# Supplementary Note: Sequential Side-Chain Swaps in a Nanobody Modelled Against a PqqD Family Protein

A single arginine stood out on the surface studied here, because it was the only positively charged residue among those the starting binder touched. It belonged to the target, a PqqD family protein from Lachnospiraceae, whose sequence may be one domain of a longer protein. Proteins of this family are best known for binding the precursor peptide in the synthesis of the cofactor PQQ. The binder was a nanobody of 114 residues. Every structure and every binding effect below was computed; none was measured.

Target sequence: MSKYLNSDGYQREKKKYRIKPGYILREIAGEYVIVPVGAESKSPLENTVMAPNGSAVFIWKHFEEPSTLEDVVVQGMLEYDVTEDRMRRSVENFVTDALNYKILEEVE

Starting nanobody sequence: QVQLVESGGGLVQVGGSLRLSCVVSGSVPDDFQTGWYRQAPGKRREMVADISLASITIYAGSVKGRFTISRDNAKKTSYLQMNNVKPEDTGVYYCRLPLDESYWGQGTQVTVSS

The two are predicted to dock like this:
Amino acid sequence: MSKYLNSDGYQREKKKYRIKPGYILREIAGEYVIVPVGAESKSPLENTVMAPNGSAVFIWKHFEEPSTLEDVVVQGMLEYDVTEDRMRRSVENFVTDALNYKILEEVE
Amino acid sequence: QVQLVESGGGLVQVGGSLRLSCVVSGSVPDDFQTGWYRQAPGKRREMVADISLASITIYAGSVKGRFTISRDNAKKTSYLQMNNVKPEDTGVYYCRLPLDESYWGQGTQVTVSS
Repeated sequence: MSKYLNSDGYQREKKKYRIKPGYILREIAGEYVIVPVGAESKSPLENTVMAPNGSAVFIWKHFEEPSTLEDVVVQGMLEYDVTEDRMRRSVENFVTDALNYKILEEVE
Repeated sequence: QVQLVESGGGLVQVGGSLRLSCVVSGSVPDDFQTGWYRQAPGKRREMVADISLASITIYAGSVKGRFTISRDNAKKTSYLQMNNVKPEDTGVYYCRLPLDESYWGQGTQVTVSS
């Protein structure tokens, strides 16, 4: 029932997204970094280090398998004591960032 | 319109610290990405640090561990804390805001002296 109460209930295509296979999340000394692997290692800027914060790490993990934004918003509401609007904005910001950095892809 | 104003540059000794500020004004979304770039004479402008919409921080490898980017949404201000500065950190530092087009500040000079 909660899955069918998507963030706005108006998503026409139920688009799913996932982290591209060439990127992994590593925890080193209590901090997380995004590590490109294989051929995809050239997609982000060379010689850079990308460090997501705690909420971005949570959202990342829920996109390790194909998921809709609404699914991740629902999971975030179960994990954090925040409003739906704040959680949706966080997920939308993450998806916008990750698509821009080419570390997230739309899945048909 | 959108304006970016950098401040906090100046002369700093090797191993010292300096904090740069970038105040963003105008029609800016509540959540916005900002980045810091630098340019030494005769070289290309290079990315130093970026803080994304979702607060993912990105650093050039040459500054990781020494520089920290942060943002204060209430003040619409981006900060670059520069610690343990080196001579190669000398240059003009620019704040960038990528919206439909990239907006840049006029830059603030950082000079690292021995």

Residues are numbered sequentially along each chain as shown, not by an antibody scheme.

The arginine was the target's Arg89, and the binder's Asp31, in CDR1, met it with a salt bridge while also hydrogen-bonding to the target's Asn93. Most other contacts came from CDR2. There, Thr57 and Tyr59 paired backbone to backbone with Ala51 and Val49 on a target strand, and framework Gly61 did the same with Asn47. Leu53, Ala54, Ile56 and Ile58 supplied nonpolar contacts, and Asp50 and Ser52 added polar ones to the target's Tyr101 and Asp97. In each round, one or two swaps were made in the incumbent, the best design so far, and the result was compared with it.

## 1. Tyr59→Trp

This swap replaced one aromatic residue near the end of CDR2 with a larger one, and predicted binding was reduced. Tyr59 had held the target's Val49 through a backbone-to-backbone hydrogen bond, with no side-chain contact noted. The tryptophan version could not be placed on the target with confidence, so its contacts cannot be read. The extra bulk may have been hard to accommodate beside the strand. The starting design remained the incumbent.

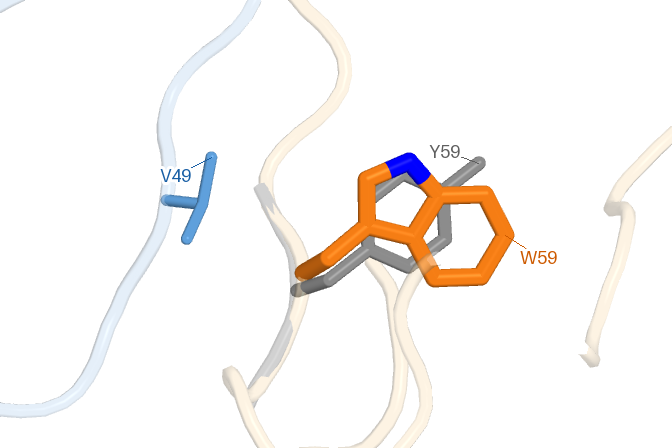
Close-up of Tyr59→Trp, with the old side chain in gray, the new one in orange and the target's Val49 in blue. Dashes in these pictures mark polar contacts in a single prediction; the text follows the consensus of the predictions, so the two can differ.

## 2. Asp31→Trp with Ala54→Met

Two swaps were made together, one in CDR1 and one in CDR2, and predicted affinity was much lower. Asp31 had bridged to the target's Arg89 and hydrogen-bonded to Asn93. Ala54 had sat against Asn93 and Phe94, its backbone bonded to Asp97. No reliable placement emerged for the double variant. Tryptophan carries no negative charge to answer Arg89, which may have contributed, but this round could not separate the two swaps. The incumbent stayed in place.

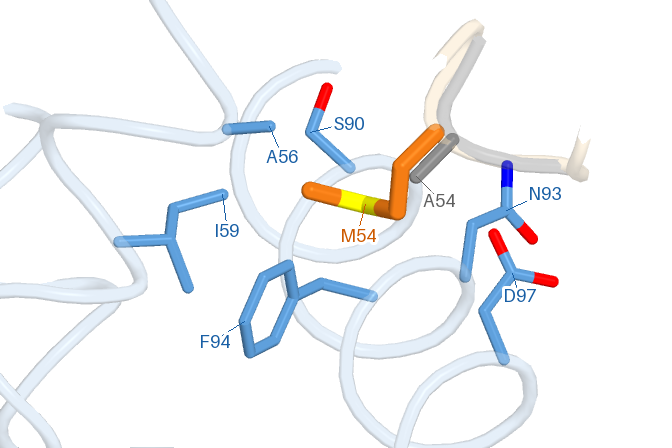
Close-up of Ala54→Met, laid onto the earlier design's pose, with the target's Ala56, Ile59, Ser90, Asn93, Phe94 and Asp97.

## 3. Ile56→Leu

Here one nonpolar CDR2 side chain gave way to another of the same size, and the calculation strongly disfavored it. Ile56 had rested against the target's Met50, Pro52 and Phe94. The leucine variant gave no trustworthy pose, so which of those contacts survived is unknown. Because size and polarity hardly changed, the difference in branching is the likelier cause: this pocket may be sensitive to side-chain shape. Ile56 was retained.

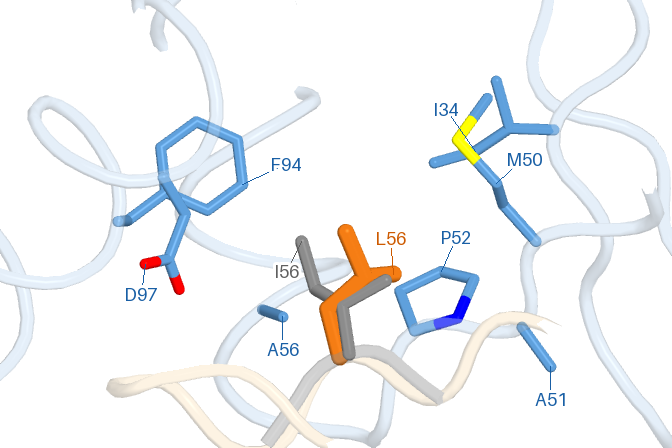
Close-up of Ile56→Leu, with the target's Ile34, Met50, Ala51, Pro52, Ala56, Phe94 and Asp97.

## 4. Asp31→Asn with Ser55→Gly

Asparagine replaced the CDR1 aspartate while glycine replaced a CDR2 serine, and computed binding went down by a large margin. Asp31 had supplied the salt bridge to the target's Arg89 and the hydrogen bond to Asn93; Ser55 had made only slight contact with Ala51 and Asn53. The model did not settle on a dependable pose for the pair. Asparagine is close to aspartate in size but neutral, so the lost charge opposite Arg89 is a plausible reason, though the serine swap may also have played a part. Neither swap was kept.

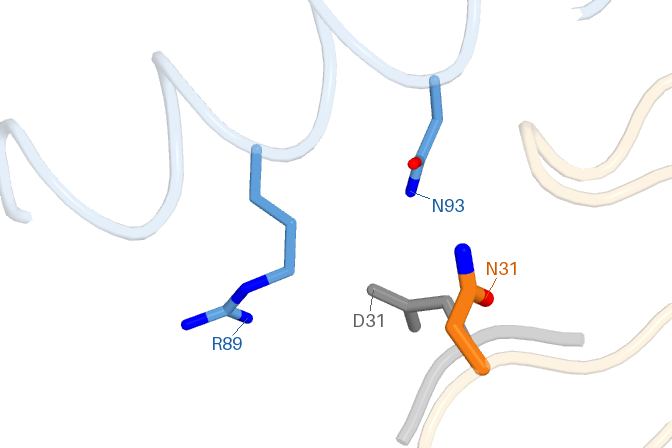
Close-up of Asp31→Asn, with the target's Arg89 and Asn93.

## 5. Thr57→Lys

A longer, positively charged side chain took the place of threonine in CDR2, and the predicted effect was positive. Thr57 had made two kinds of bond to the target's Ala51: one backbone to backbone, and one from its side chain to the Ala51 backbone. Lys57 kept the first and gave up the second. Elsewhere, the binder's Asp30 gained a salt bridge with the target's Arg89. That added charge pairing may have helped, but the lysine side chain showed no target contact of its own, so the contacts explain the gain only in part. The lysine design became the new incumbent.

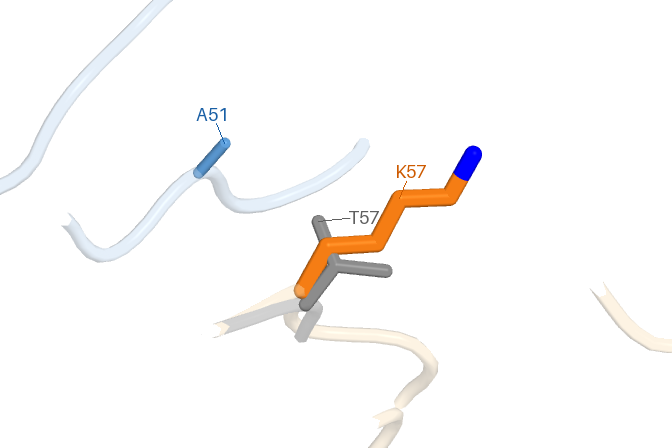
Close-up of Thr57→Lys, with the target's Ala51.

## 6. Leu53→Ile

This exchange of nonpolar residues in CDR2 lowered predicted affinity. In the incumbent, Leu53 lay against the target's Asn93 and Thr96, and its backbone hydrogen-bonded to Asp97. Ile53 kept both side-chain contacts but lost the backbone bond, and the neighboring Ala54 no longer touched Phe94. The missing bond to Asp97 is the most likely reason for the decline. Leu53 stayed, on a background that still had Ser52 and Ile58.

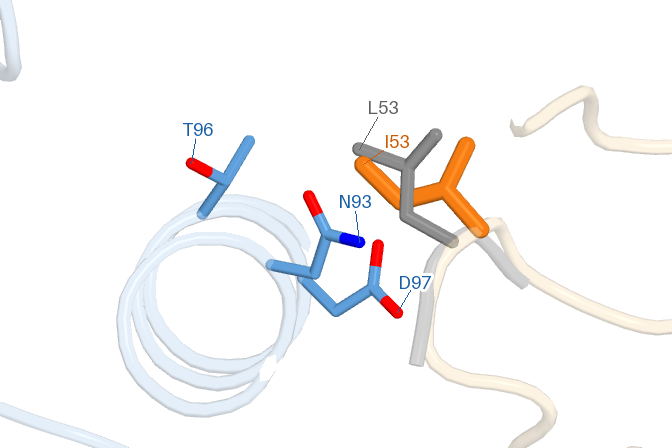
Close-up of Leu53→Ile, with the target's Asn93, Thr96 and Asp97.

## 7. Leu53→Asn

At the same position, a polar amide replaced the nonpolar leucine, and predicted binding was far weaker. The starting contacts were those of the previous round: Asn93 and Thr96 on the target, plus the backbone bond to Asp97. This time the complex could not be modelled with confidence, so their fate is unclear. Asparagine offers less nonpolar surface than leucine, which may have cost the loop its hold. The incumbent was unchanged.

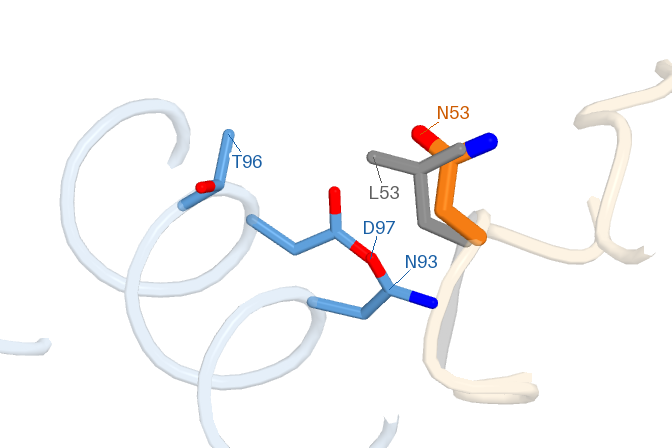
Close-up of Leu53→Asn, with the target's Asn93, Thr96 and Asp97.

## 8. Ser52→Phe with Ser55→Asn

Two CDR2 serines were replaced at once, and the predicted effect was strongly negative. Ser52 had hydrogen-bonded to the target's Asp97 and rested on Tyr101, whereas Ser55 had only grazed Ala51 and Asn53. The resulting pose was too uncertain to interpret. Phenylalanine is much larger than serine and may have crowded the space near Tyr101, but the two swaps were not tested apart. Both serines remained.

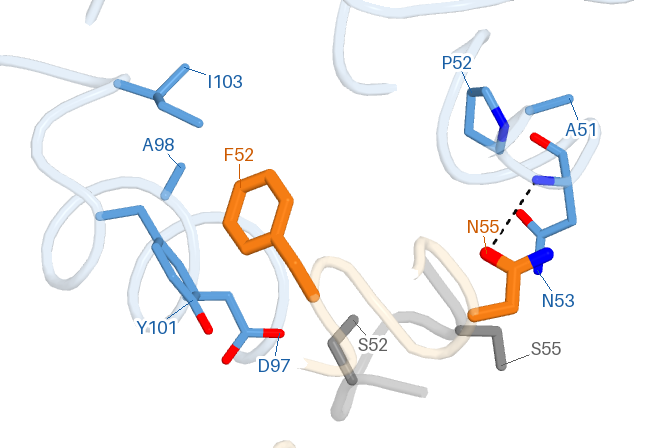
Close-up of Ser52→Phe and Ser55→Asn, with the target's Ala51, Pro52, Asn53, Asp97, Ala98, Tyr101 and Ile103.

## 9. Ser52→Leu with Ile58→Val

A nonpolar side chain replaced Ser52 while Ile58 was trimmed to valine, and this pair was favored by the calculation. Leu52 lost the serine's hydrogen bond to the target's Asp97 but lay against both Asp97 and Tyr101. Val58 kept the contacts of Ile58 with Met50 and Tyr101. Ile56 of the binder also gained contact with the target's Ala56, while Asp30 lost its salt bridge with Arg89. Added nonpolar contact with the ring of Tyr101 may have outweighed the lost polar bonds, although credit cannot be divided between the swaps. Both were carried forward in a new incumbent.

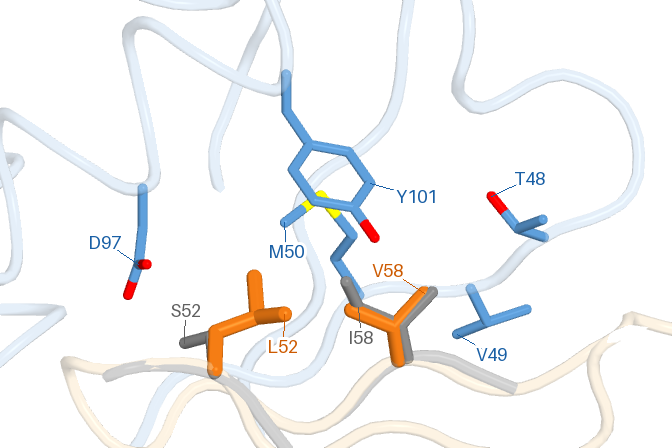
Close-up of Ser52→Leu and Ile58→Val, with the target's Thr48, Val49, Met50, Asp97 and Tyr101.

## 10. Leu52→Pro

Proline was placed where leucine had just been installed, and predicted affinity fell sharply. Leu52 had been in contact with the target's Asp97 and Tyr101. With proline, the binder's placement became unreliable. Both residues are nonpolar, so polarity is an unlikely cause; proline's rigid ring may not have suited the path of the loop. Leu52 was kept.

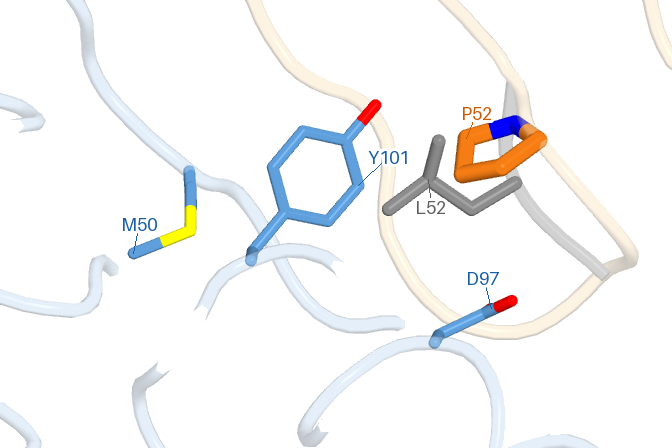
Close-up of Leu52→Pro, with the target's Met50, Asp97 and Tyr101.

## 11. Leu53→Asp

An acidic residue was tried at position 53, and computed binding dropped by a wide margin. Leu53 had touched the target's Asn93, Thr96 and Asp97, with its backbone bonded to Asp97. Asp53 retained only the contact with Asn93. Two negative charges would be expected to repel each other, so placing an aspartate near the target's Asp97 probably worked against the interface. The incumbent held.

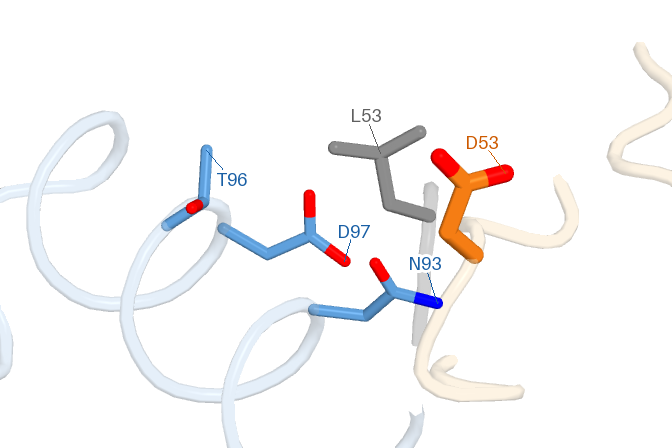
Close-up of Leu53→Asp, with the target's Asn93, Thr96 and Asp97.

## 12. Val58→Tyr

A large aromatic residue replaced the compact valine, and the calculation disfavored it heavily. Val58 had nestled against the target's Met50 and Tyr101. No firm pose was obtained for the tyrosine version. Its greater size is the simplest explanation, since the space that held valine, and isoleucine before it, may not admit a full ring. Val58 remained.

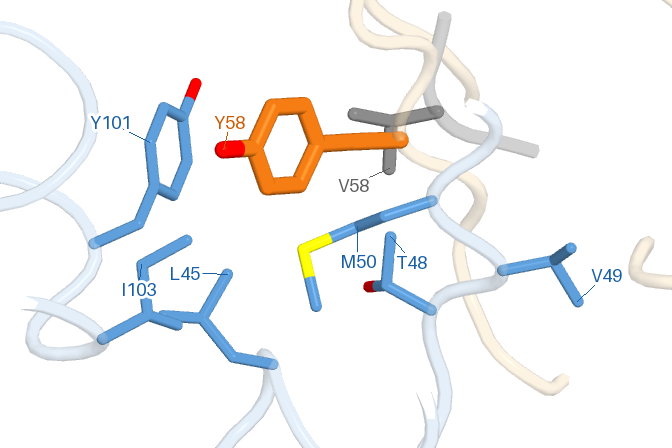
Close-up of Val58→Tyr, with the target's Leu45, Thr48, Val49, Met50, Tyr101 and Ile103.

## 13. Asp31→Ile with Ile56→Tyr

This pair removed the acid from CDR1 and put an aromatic residue in CDR2; predicted binding was greatly reduced. Ile31 made only marginal contact with the target's Asn93, and the salt bridge to Arg89 was gone. Tyr56, by contrast, reached Ile34, Val49, Ala51, Ala56 and Phe94, and its side chain hydrogen-bonded to the Ala56 backbone, though contacts with Met50 and Pro52 were lost. The binder's Asp50 gained a hydrogen bond to Tyr101, while Gly61 lost its backbone pairing with Asn47. The loss of charge opposite Arg89 may have outweighed the new contacts, but the swaps were not separated. Neither was adopted.

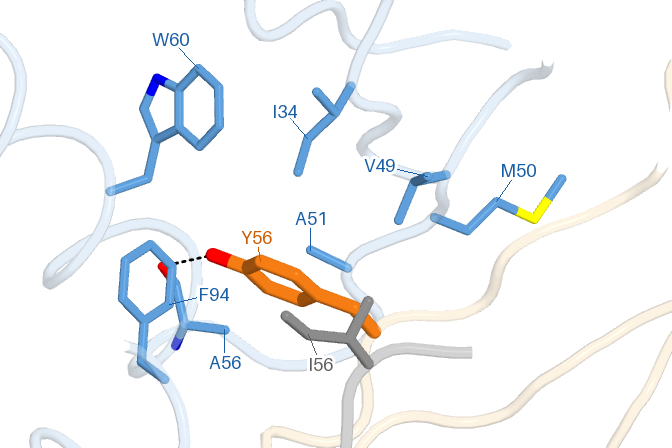
Close-up of Ile56→Tyr, with the target's Ile34, Val49, Met50, Ala51, Ala56, Trp60 and Phe94.

## 14. Asp100→Trp

The only swap in CDR3 exchanged an acid for a large aromatic residue, and predicted affinity was far lower. Asp100 had made no lasting contact with the target, so there was no obvious interaction to lose. The tryptophan variant lacked a confident placement, and the contacts do not explain the result. Asp100 was left as it was.

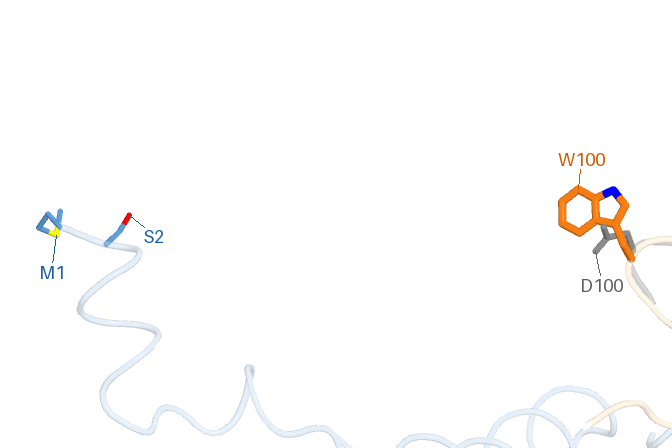
Close-up of Asp100→Trp, with the target's Met1 and Ser2.

## 15. Lys57→Ile

Isoleucine replaced the lysine adopted earlier, and the predicted effect was negative and large. The backbone pairing with the target's Ala51 survived, and the binder's Val58 even gained contact with Thr48. The listed contacts therefore do not account for the drop. One possibility is that this position favors a polar or charged side chain, which isoleucine cannot provide. Lys57 stayed.

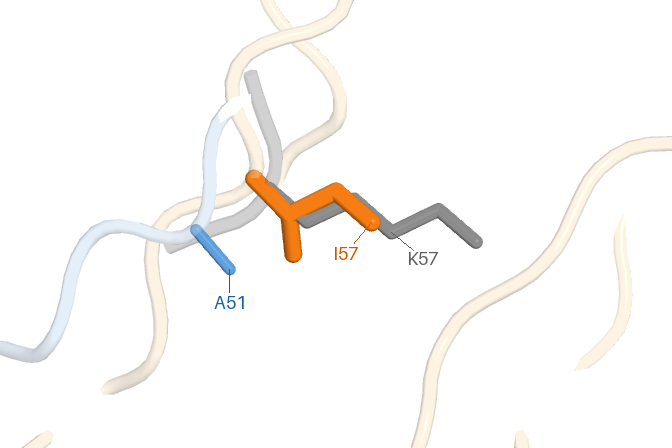
Close-up of Lys57→Ile, with the target's Ala51.

## 16. Asp31→Leu with Val58→Phe

A nonpolar residue replaced the CDR1 aspartate as phenylalanine replaced the CDR2 valine, and computed binding went down steeply. Asp31 had paired with the target's Arg89 and Asn93; Val58 had touched Met50 and Tyr101. The model gave no dependable picture of the new interface. Leucine cannot form a salt bridge with Arg89, which may be part of the cause, but the bulk added at position 58 could not be ruled out. The incumbent was retained.

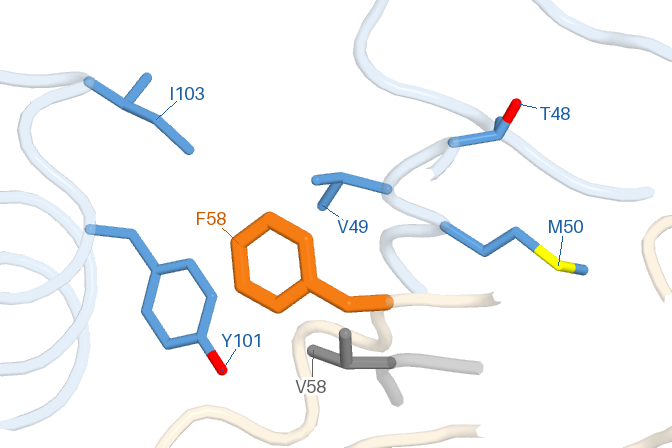
Close-up of Val58→Phe, with the target's Thr48, Val49, Met50, Tyr101 and Ile103.

## 17. Asp31→Trp

Tryptophan was tested at position 31 on its own, and predicted binding was again much poorer. The aspartate's salt bridge to the target's Arg89 and hydrogen bond to Asn93 were the contacts at stake, and the variant's pose was too uncertain to show what replaced them. With no second swap involved, the decline belonged to this position alone. Loss of the negative charge remained the likeliest reason. Asp31 was kept.

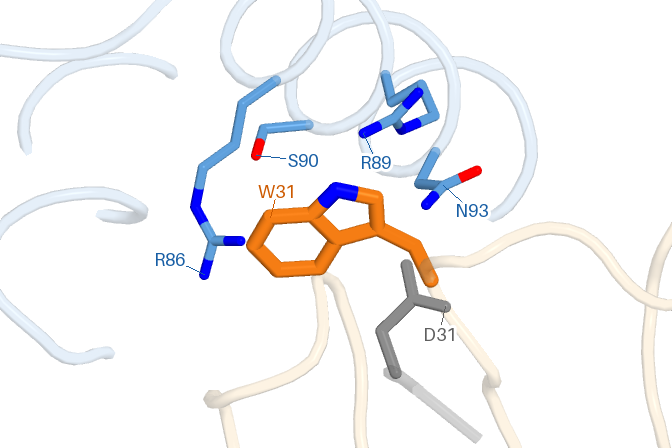
Close-up of Asp31→Trp, with the target's Arg86, Arg89, Ser90 and Asn93.

## 18. Leu53→Ile

The swap from round 6 was repeated on the newer background, which carried Leu52 and Val58, and predicted binding was improved. Ile53 touched the target's Asn93 and Asp97, giving up Thr96, and this time its backbone bond to Asp97 was preserved. The binder's framework Met47 also gained contact with Thr48. Keeping the Asp97 bond may explain why the same swap fared differently here, with the altered neighbors a possible influence. Ile53 was carried forward.

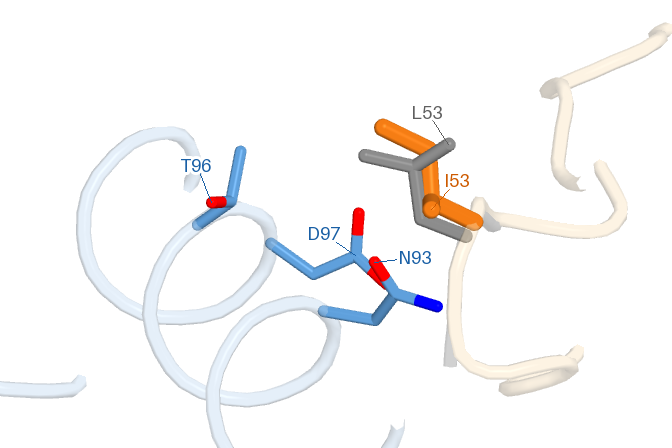
Close-up of Leu53→Ile, with the target's Asn93, Thr96 and Asp97.

## The final design

The round 18 design was the best overall, and its predicted affinity was far higher than that of the starting nanobody. It differed by four swaps: Ser52→Leu, Leu53→Ile, Thr57→Lys and Ile58→Val. Its interface was modelled with confidence, with both Asp30 and Asp31 forming salt bridges to the target's Arg89.

Final nanobody sequence: QVQLVESGGGLVQVGGSLRLSCVVSGSVPDDFQTGWYRQAPGKRREMVADILIASIKVYAGSVKGRFTISRDNAKKTSYLQMNNVKPEDTGVYYCRLPLDESYWGQGTQVTVSS

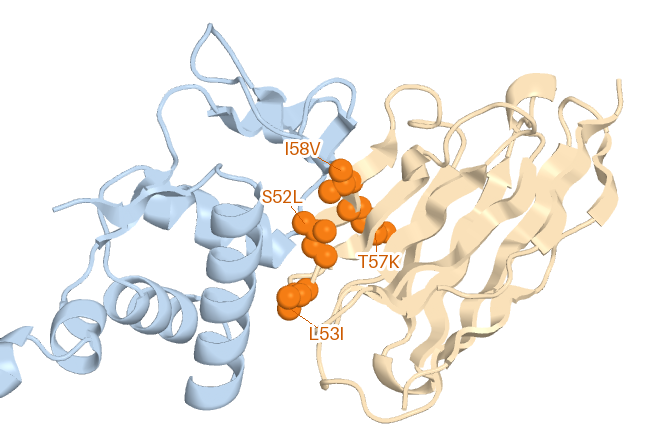
The whole final complex, with the target in pale blue, the binder in pale orange and the side chains that differ from the start as orange spheres.

## What this target wants from a binder

The predictions favored an acid at binder position 31, facing the target's Arg89 and Asn93. All four replacements there coincided with large predicted losses, though only tryptophan was tested alone.

CDR2 carried most of the remaining interface. Position 53 called for a nonpolar side chain with its backbone bonded to the target's Asp97; leucine or isoleucine ranked higher depending on the background, while asparagine and aspartate were strongly disfavored. Position 56 favored isoleucine over leucine, and tyrosine failed there only alongside a change at position 31. Position 58 suited compact valine or isoleucine beside Met50 and Tyr101. Tyrosine was clearly disfavored there, and phenylalanine was tested only in a pair.

At position 52, leucine was favored together with Val58, and proline was best avoided. Position 57 favored lysine over threonine and strongly over isoleucine, for reasons the contacts left partly open. Tyr59 was better left alone than enlarged to tryptophan, and its backbone pairing, like that of positions 57 and 61, lined the binder up with the target strand. The evidence on positions 54 and 55 came only from paired swaps and remains uncertain. Asp100, though away from the contacts, was also better not replaced by tryptophan.

In short, the calculations favored a negative charge for Arg89, compact nonpolar side chains around Met50, Phe94 and Tyr101, and an intact backbone bond to Asp97. They advised against bulky rings at position 58 and against polar or acidic side chains at position 53.